The starting design is a 70-residue helical minibinder, and the prediction finds no settled place for it on its target, the DNA repair protein methylated-DNA--protein-cysteine methyltransferase from Pseudomonadota.

Starting design: MSERDRRIAAALDFVDNNLDDFDPAERLIAGWVRYYAETKALGTTDLSDAIADRQLSRLEALVEEKKRAQ

Target: MKLYIEWIESPLGTLLAAATPEALHLLEFIDDEDMRNARLGALRIRYPELQVAAEAGRSGYEPLAQLRLQLAEYFRGERRAFDLPLAYPGTAFQEKVWKLLLQIPYGETWSYRELAARAGNDKAGRAVGTANGMNPISIVIPCHRVINANGALGGYGGGLWRKRLLLDLERRQGRMEFERRVNGAG

Predicted complex (target, then binder):
């Protein structure tokens, strides 16, 4: 399988994106060169035909081109949902959790307990938390929207500072949309 | 109060008093600095001062850009 990767700069740091012509497979924050090298090494083992999109020419691959556009819109507060073909193979349980995450509306959160209940066992909080943390496609599969029932953030693979800032972005835009609708009605 | 703390307070004060001049992406830069300041005050920050100084400089440049646009 031929996999293309691209580095995408964002207000919250550098993202590594990986896609085939058919779907986005990976989106994750990369904080330093050691992490970058470890992730590339792991990807080359799993995908022997790894290709790097030319920085100056930008990839013409539709999922990466669309991702770049939609992420820019998301960070500007102009996009609330992503329209991208996704591939996230995992265990049956992992895929179930990740599909449930896609149902959490922009600007809202579920608790780990709520996620566990929807996954079929409301006592499986740690198991859903682990699956949530193994989300291969950050932001687009919105694992940041899952928090503890008491309001504490829990964990986030990109760091709790990113989780907080993503939630703040979405809550402010959600509040602004509500205010515009109410004020426009009257 | 350190020089860094004074610079953070001044930059965030400008952002808070001019929030509508900052788009959501620009507010994330300020949010990064606010997160650092809050977690450092609690003794829980996982962010180095060197990283914080770079982000503070980004925020200060943005604040100066907004001041010129006024």
């Amino acid at each position: 399988m031929k996999l293309y990767i691209e580095w995408i700069e964002s207000p919250l740091g550098t993202l590594l994106a990986a896609a085939t012509p058919e779907a986005l497979h990976l989106l994750e924050f990369i904080d330093d060169e050691d992490m970058r090298n470890a992730r590339l090494g792991a990807l080359r083992i799993r995908y022997p035909e790894l290709q790097v999109a030319a920085e100056a020419g930008r990839s013409g691959y539709e999922p990466l081109a669309q991702l770049r556009l939609q992420l820019a819109e998301y960070f500007r507060g102009e996009r609330r949902a992503f329209d991208l073909p996704l591939a996230y193979p995992g265990t049956a349980f992992q895929e179930k959790v990740w599909k449930l995450l896609l149902q959490i509306p922009y600007g809202e959160t579920w608790s780990y307990r709520e996620l566990a209940a929807r996954a079929g066992n409301d006592k499986a909080g740690r198991a859903v938390g682990t699956a949530n943390g193994m989300n291969p496609i950050s932001i687009v599969i919105p694992c940041h929207r899952v928090i503890n029932a008491n309001g504490a953030l829990g964990g986030y693979g990109g760091g709790l500072w990113r989780k907080r800032l993503l939630l703040d972005l979405e809550r402010r835009q959600g509040r602004m949309e509500f205010e515009r609708r109410v004020n426009g009605a009257g | 109060m350190s020089e860094r703390d004074r610079r953070i307070a001044a930059a965030l004060d400008f952002v808070d008093n001019n929030l509508d001049d900052f788009d959501p992406a620009e507010r994330l830069i300020a949010g990064w600095v606010r997160y650092y300041a809050e977690t450092k005050a609690l003794g829980t920050t996982d962010l180095s001062d060197a990283i914080a100084d770079r982000q503070l400089s980004r925020l200060e440049a943005l604040v100066e850009e907004k001041k010129r646009a006024q």

Every structure and every effect on binding here comes from a computer model's judgment of the interface, not from measurement. Swaps are always in the binder, and each set is made on the best design so far.

Problem: Is binding predicted to be weaker or stronger with A25→S + G31→A + Y35→F + L47→F?

Solution: Neither, so the starting design stays. The binder's second helix gains a hydroxyl at 25 and a methyl at 31 and loses a hydroxyl at 35, while loop position 47 becomes aromatic. These mostly mild changes leave the binder's placement uncertain.

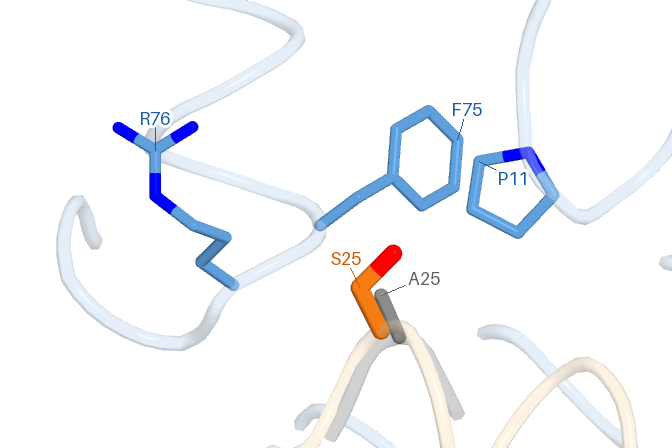
A25→S near target P11, F75 and R76, with the old side chain in gray, the new one in orange and target residues in blue. Dashes in these pictures mark polar contacts in a single prediction; some don't hold up in repeat predictions, and the text doesn't count them.

Problem: Is L19→I + P24→Q + L28→F + E38→D a predicted improvement over the best design so far?

Solution: No, it is a step backward. Position 19, in the first helix, changes its branching. The second helix loses a rigid proline, gains an aromatic ring at 28 and has a shorter acid at 38. Neither design docks reliably, so contacts cannot explain the loss.

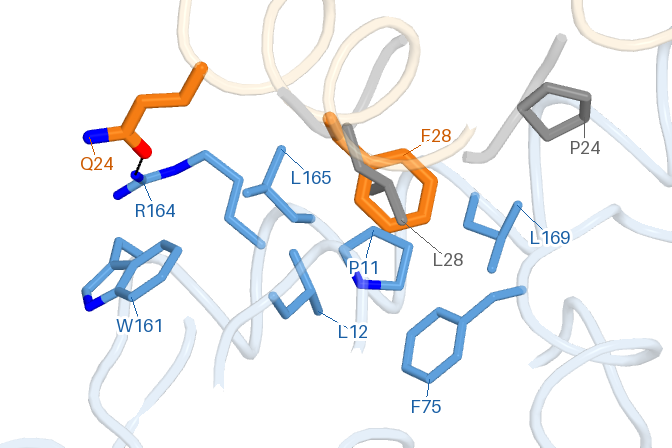
L28→F and P24→Q, with target residues including P11, L12, F75 and W161.

Problem: Is P24→V + G31→S + Y35→I likely to make the binder stickier?

Solution: No, it is predicted to be less sticky. Valine and isoleucine branch close to the backbone and serine adds a small polar group, so none particularly favors a helix. Whether that matters to the second helix is unclear, since the binder still has no definite site.

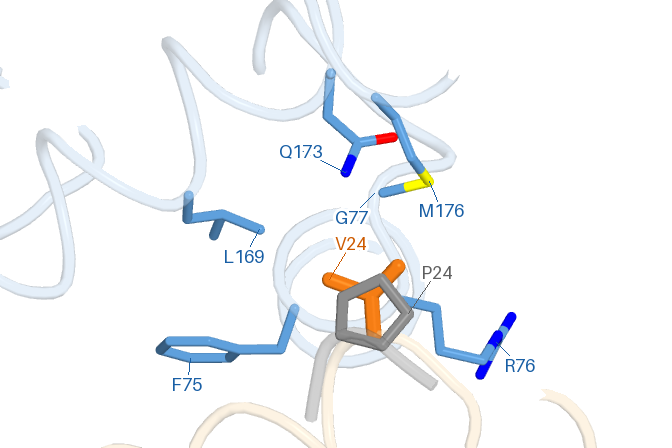
P24→V, with target F75, R76, G77, L169 and Q173.

Problem: What would you expect from R27→E + L28→M + W32→Y + L47→M?

Solution: Expect weaker binding. The charge at binder position 27 reverses, two leucines become flexible methionines, and the ring at 32 shrinks. With no trustworthy interface before or after, the loss cannot be traced to any one swap.

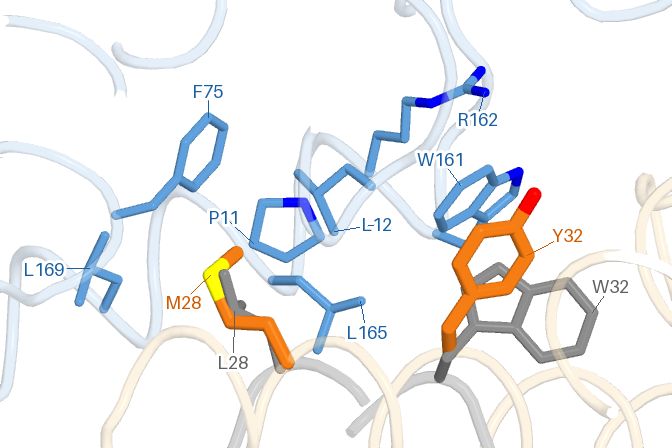
L28→M and W32→Y, with target P11, L12, F75, W161 and L165.

Problem: In modelled binding, is R27→W + G31→F + Y35→K an improvement or a regression?

Solution: A regression. The second helix gains large rings at 27 and 31 and trades the ring at 35 for a positive charge. Aromatic side chains can bury a lot of surface, but they need a matching place to do so, and no convincing fit emerges.

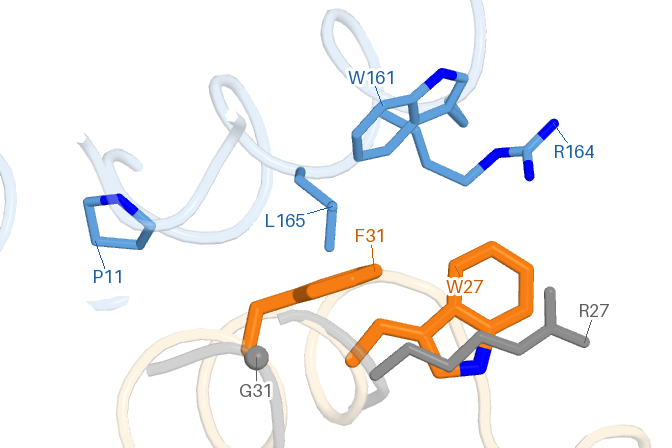
R27→W and G31→F near target P11, W161, R164 and L165, with the old binder overlaid on the new pose.

Problem: Does D20 stay part of a weaker or a stronger predicted binder when L19→A + A25→I + E38→Q is applied to the starting design?

Solution: Weaker. The swaps trim a hydrophobic side chain from the first helix, add bulk early in the second and remove a negative charge at 38. The binding arrangement remains unresolved and offers no explanation.

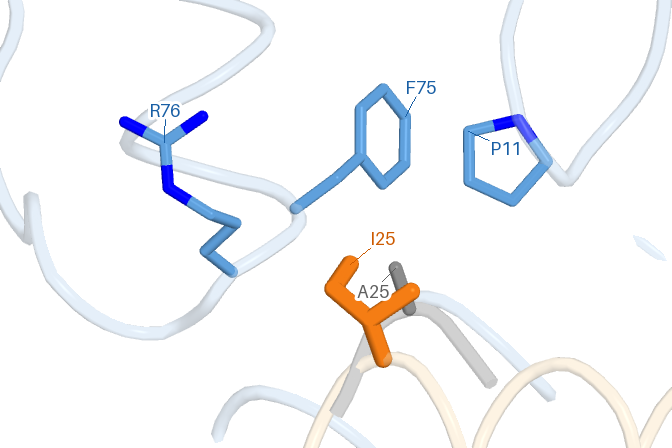
A25→I beside target P11, F75 and R76.

Problem: Does R27→Y + G31→K + E38→Q + L47→E improve on the best design so far?

Solution: No, computed binding falls back. Charge is redistributed across the binder: 27 and 38 become neutral, 31 positive and 47 negative. None of the new side chains has a dependable target partner, so the cause stays open.

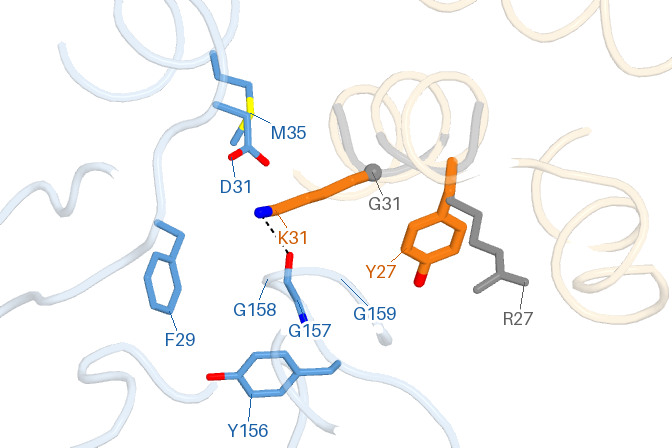
G31→K and R27→Y near target F29, D31, M35 and Y156, with the old binder overlaid on the new pose.

Problem: Is A25→W + R27→Y + L47→I likely to make the binder stickier toward the target?

Solution: No, the prediction is for a looser hold. Two aromatic side chains arrive near the start of the second helix, and the loop residue changes shape while staying hydrophobic. The added nonpolar surface does not settle the binder on a site.

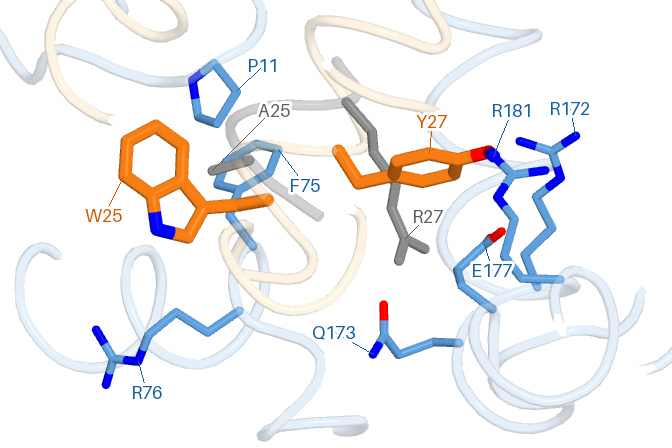
A25→W and R27→Y, with target P11, F75, R76, R172 and Q173.

Problem: What should happen to binding with D20→Y + A25→R + Y35→W?

Solution: Expect it to weaken. All three binder side chains grow, and the net charge becomes more positive. There are again no reliable contacts to interpret, and the starting design remains the best design so far.

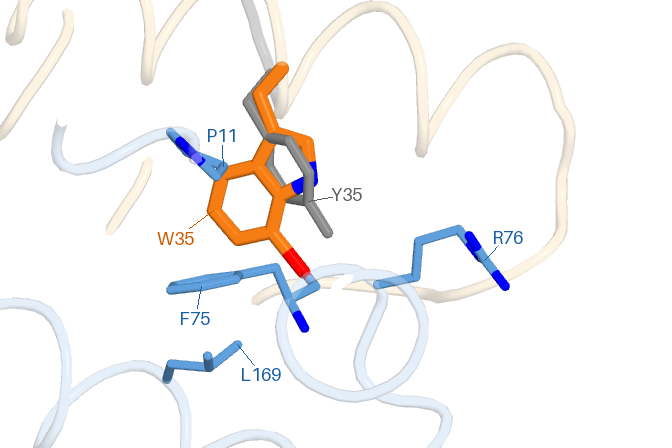
Y35→W near target P11, F75, R76 and L169, with the old binder overlaid on the new pose.

Problem: For predicted binding, is D20→E + R27→Q + L28→I + L47→M an improvement or a regression?

Solution: A large improvement, and all four swaps are carried forward. The previously unplaced binder now has a defined interface. On its second helix, I28 nestles against target P11, L12 and F75, while Q27 lies against target R172 and hydrogen-bonds to it. In the loop, M47 rests on target W161. Binder E20 makes no lasting contact with the target.

A reasonable inference is that neutral glutamine can accept a hydrogen bond from R172 where the old arginine would face a like charge, and that isoleucine's shape suits the hydrophobic patch. Because the swaps arrive together, none can take the credit alone.

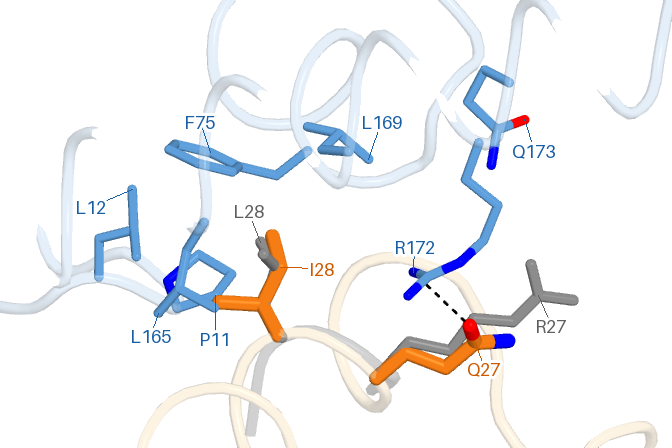
L28→I and R27→Q, with target P11, L12, F75, L169 and R172.

Problem: Weaker or stronger in the model: the binder with A25→S + E26→D + Q27→N?

Solution: Far weaker, and the swaps are dropped. Beforehand, binder A25 sits against target F75, their backbones hydrogen-bonded, and binder Q27 reaches target R172. Binder E26 has no consistent target partner. Afterward, the whole placement is uncertain. Asparagine keeps the amide but is one carbon shorter, so it may fall short of R172, and serine may suit the F75 ring less well than alanine.

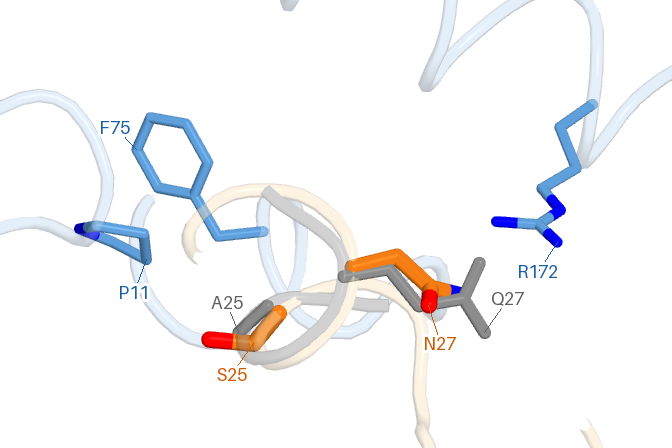
A25→S and Q27→N, with target P11, F75 and R172.

Problem: Is A25→I + W32→Y + Y35→N + R58→L an improvement over the best design so far?

Solution: No, it is a large predicted step backward, and the defined interface disappears. Binder W32 had hydrogen-bonded to the backbone of target P11 and touched L12, W161 and L165. Binder Y35 had lain across target L160, W161 and R164, a surface that small, polar asparagine probably cannot cover. Isoleucine at 25 might also crowd the close approach to target F75. Binder R58 had only grazed target S10 and P11. The separate effects cannot be untangled.

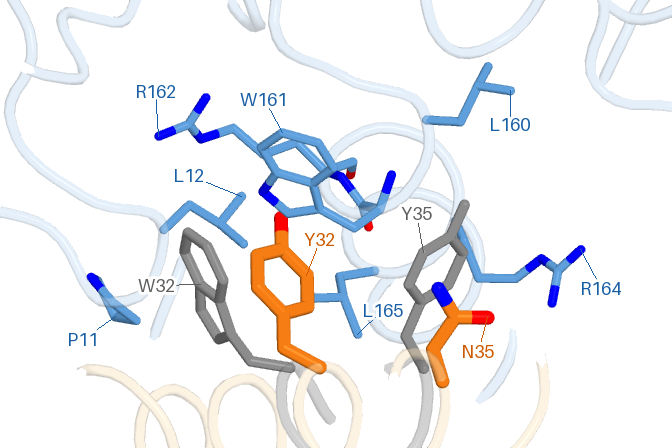
W32→Y and Y35→N near target P11, L12, L160, W161 and R164, with the variant overlaid on the earlier design's pose.

Problem: Is Y35→F + D46→M + I51→L likely to give a stickier binder?

Solution: No, it is predicted to be much less sticky, and it no longer docks with any certainty. All three original residues touch target W161, from the second helix, the loop and the third helix respectively. Binder D46 also hydrogen-bonds to the backbone of target L160, a role methionine's side chain is poorly suited to fill. That may be the cost, although the lost hydroxyl at 35 or the altered branching at 51 could matter too.

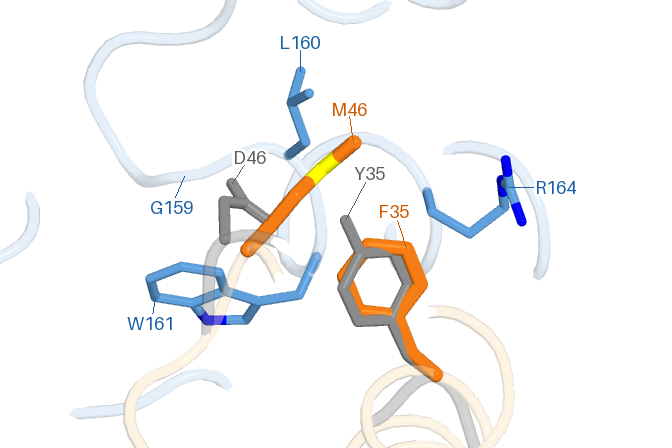
Y35→F and D46→M near target G159, L160, W161 and R164, with the variant overlaid on the earlier design's pose.

Problem: What would you expect if A25→M + I28→L + G31→I were applied?

Solution: Expect much weaker binding. Before the swaps, binder A25 meets target F75, binder I28 fits against target P11, L12 and F75, and binder G31 just brushes target L165. After them, no clear binding position remains. Larger side chains at 25 and 31 may hold the helix away from the target, and the return to leucine at 28 may spoil the fit despite its similar hydrophobicity.

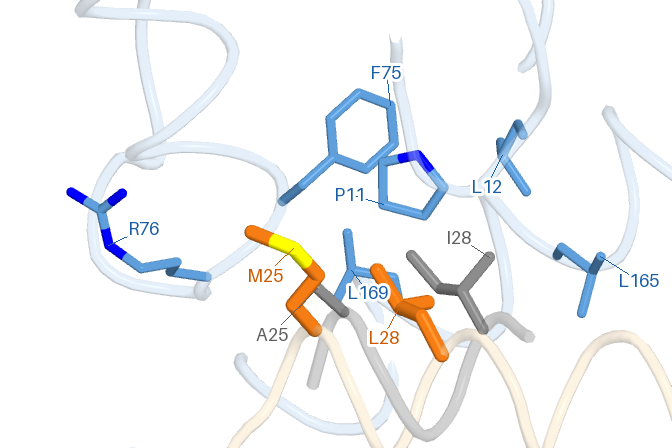
I28→L and A25→M, with target P11, L12, F75, R76 and L169.

Problem: In computed binding, is W32→A + L42→Q + M47→V an improvement or a regression?

Solution: A large improvement, and all three swaps are kept. Binder A32 gives up tryptophan's hydrogen bond to target P11 and its contacts with L12 and L165, but still touches W161. Binder V47 leans on target W161 as methionine did, and position 42 has no persistent target contact either way.

Other residues adjust. Binder I28 now reaches target L169, binder I29 meets target P11, and binder D46 gains a hydrogen bond to the backbone of target W161, while binder Y35 loses touch with target L160. Smaller side chains may let the binder seat more snugly, though no swap is tested alone.

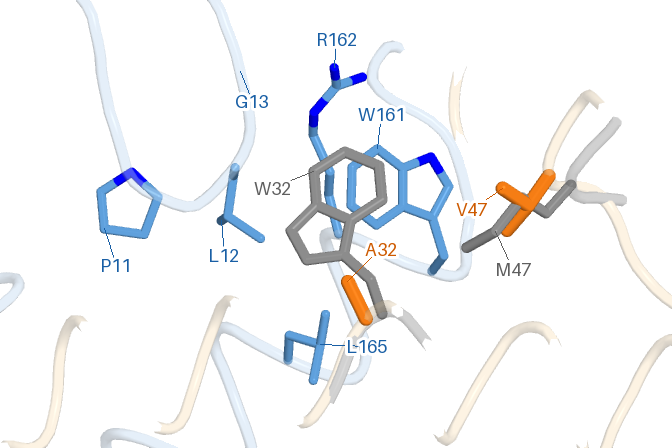
W32→A and M47→V, with target P11, L12, G13, W161 and L165.

This last design is the best overall and is predicted to bind far better than the start, from which it differs by D20→E + R27→Q + L28→I + W32→A + L42→Q + L47→V.

Final design: MSERDRRIAAALDFVDNNLEDFDPAEQIIAGAVRYYAETKAQGTTDVSDAIADRQLSRLEALVEEKKRAQ

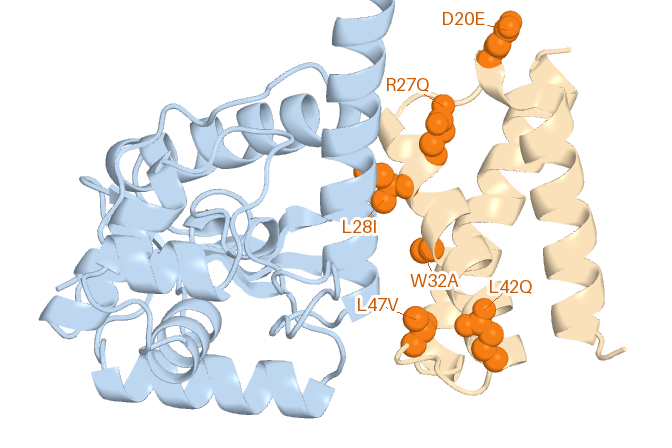
The final complex, with the target in pale blue, the binder in pale orange and the side chains that differ from the start as orange spheres.

The predictions favor a binder that covers two hydrophobic areas of this target with closely fitted side chains. At the patch formed by target P11, L12, F75 and L169, they favor isoleucine at binder position 28, supported by I29 and by a small A25 whose backbone bonds to target F75. Next to it, binder P24 rests on target R76. Around target W161, they favor a small residue at binder position 32, tyrosine at 35, and branched nonpolar side chains at 47 and 51.

Hydrogen bonds complete the modelled interface. Binder Q27 offers a neutral amide to target R172, and binder D46 engages the backbone of target L160 and W161. From the third helix, Q55 bonds to the backbone of target P11, and R58 to that of target S10 and P11.

The predictions argue against bulk at binder positions 25 and 31, a shorter amide at 27, leucine at 28, and replacing Y35 or D46. They also suggest that a large residue at 32 is not worth keeping for its contacts alone. Since every swap comes in a group, these preferences are inferred from combinations and are not established position by position.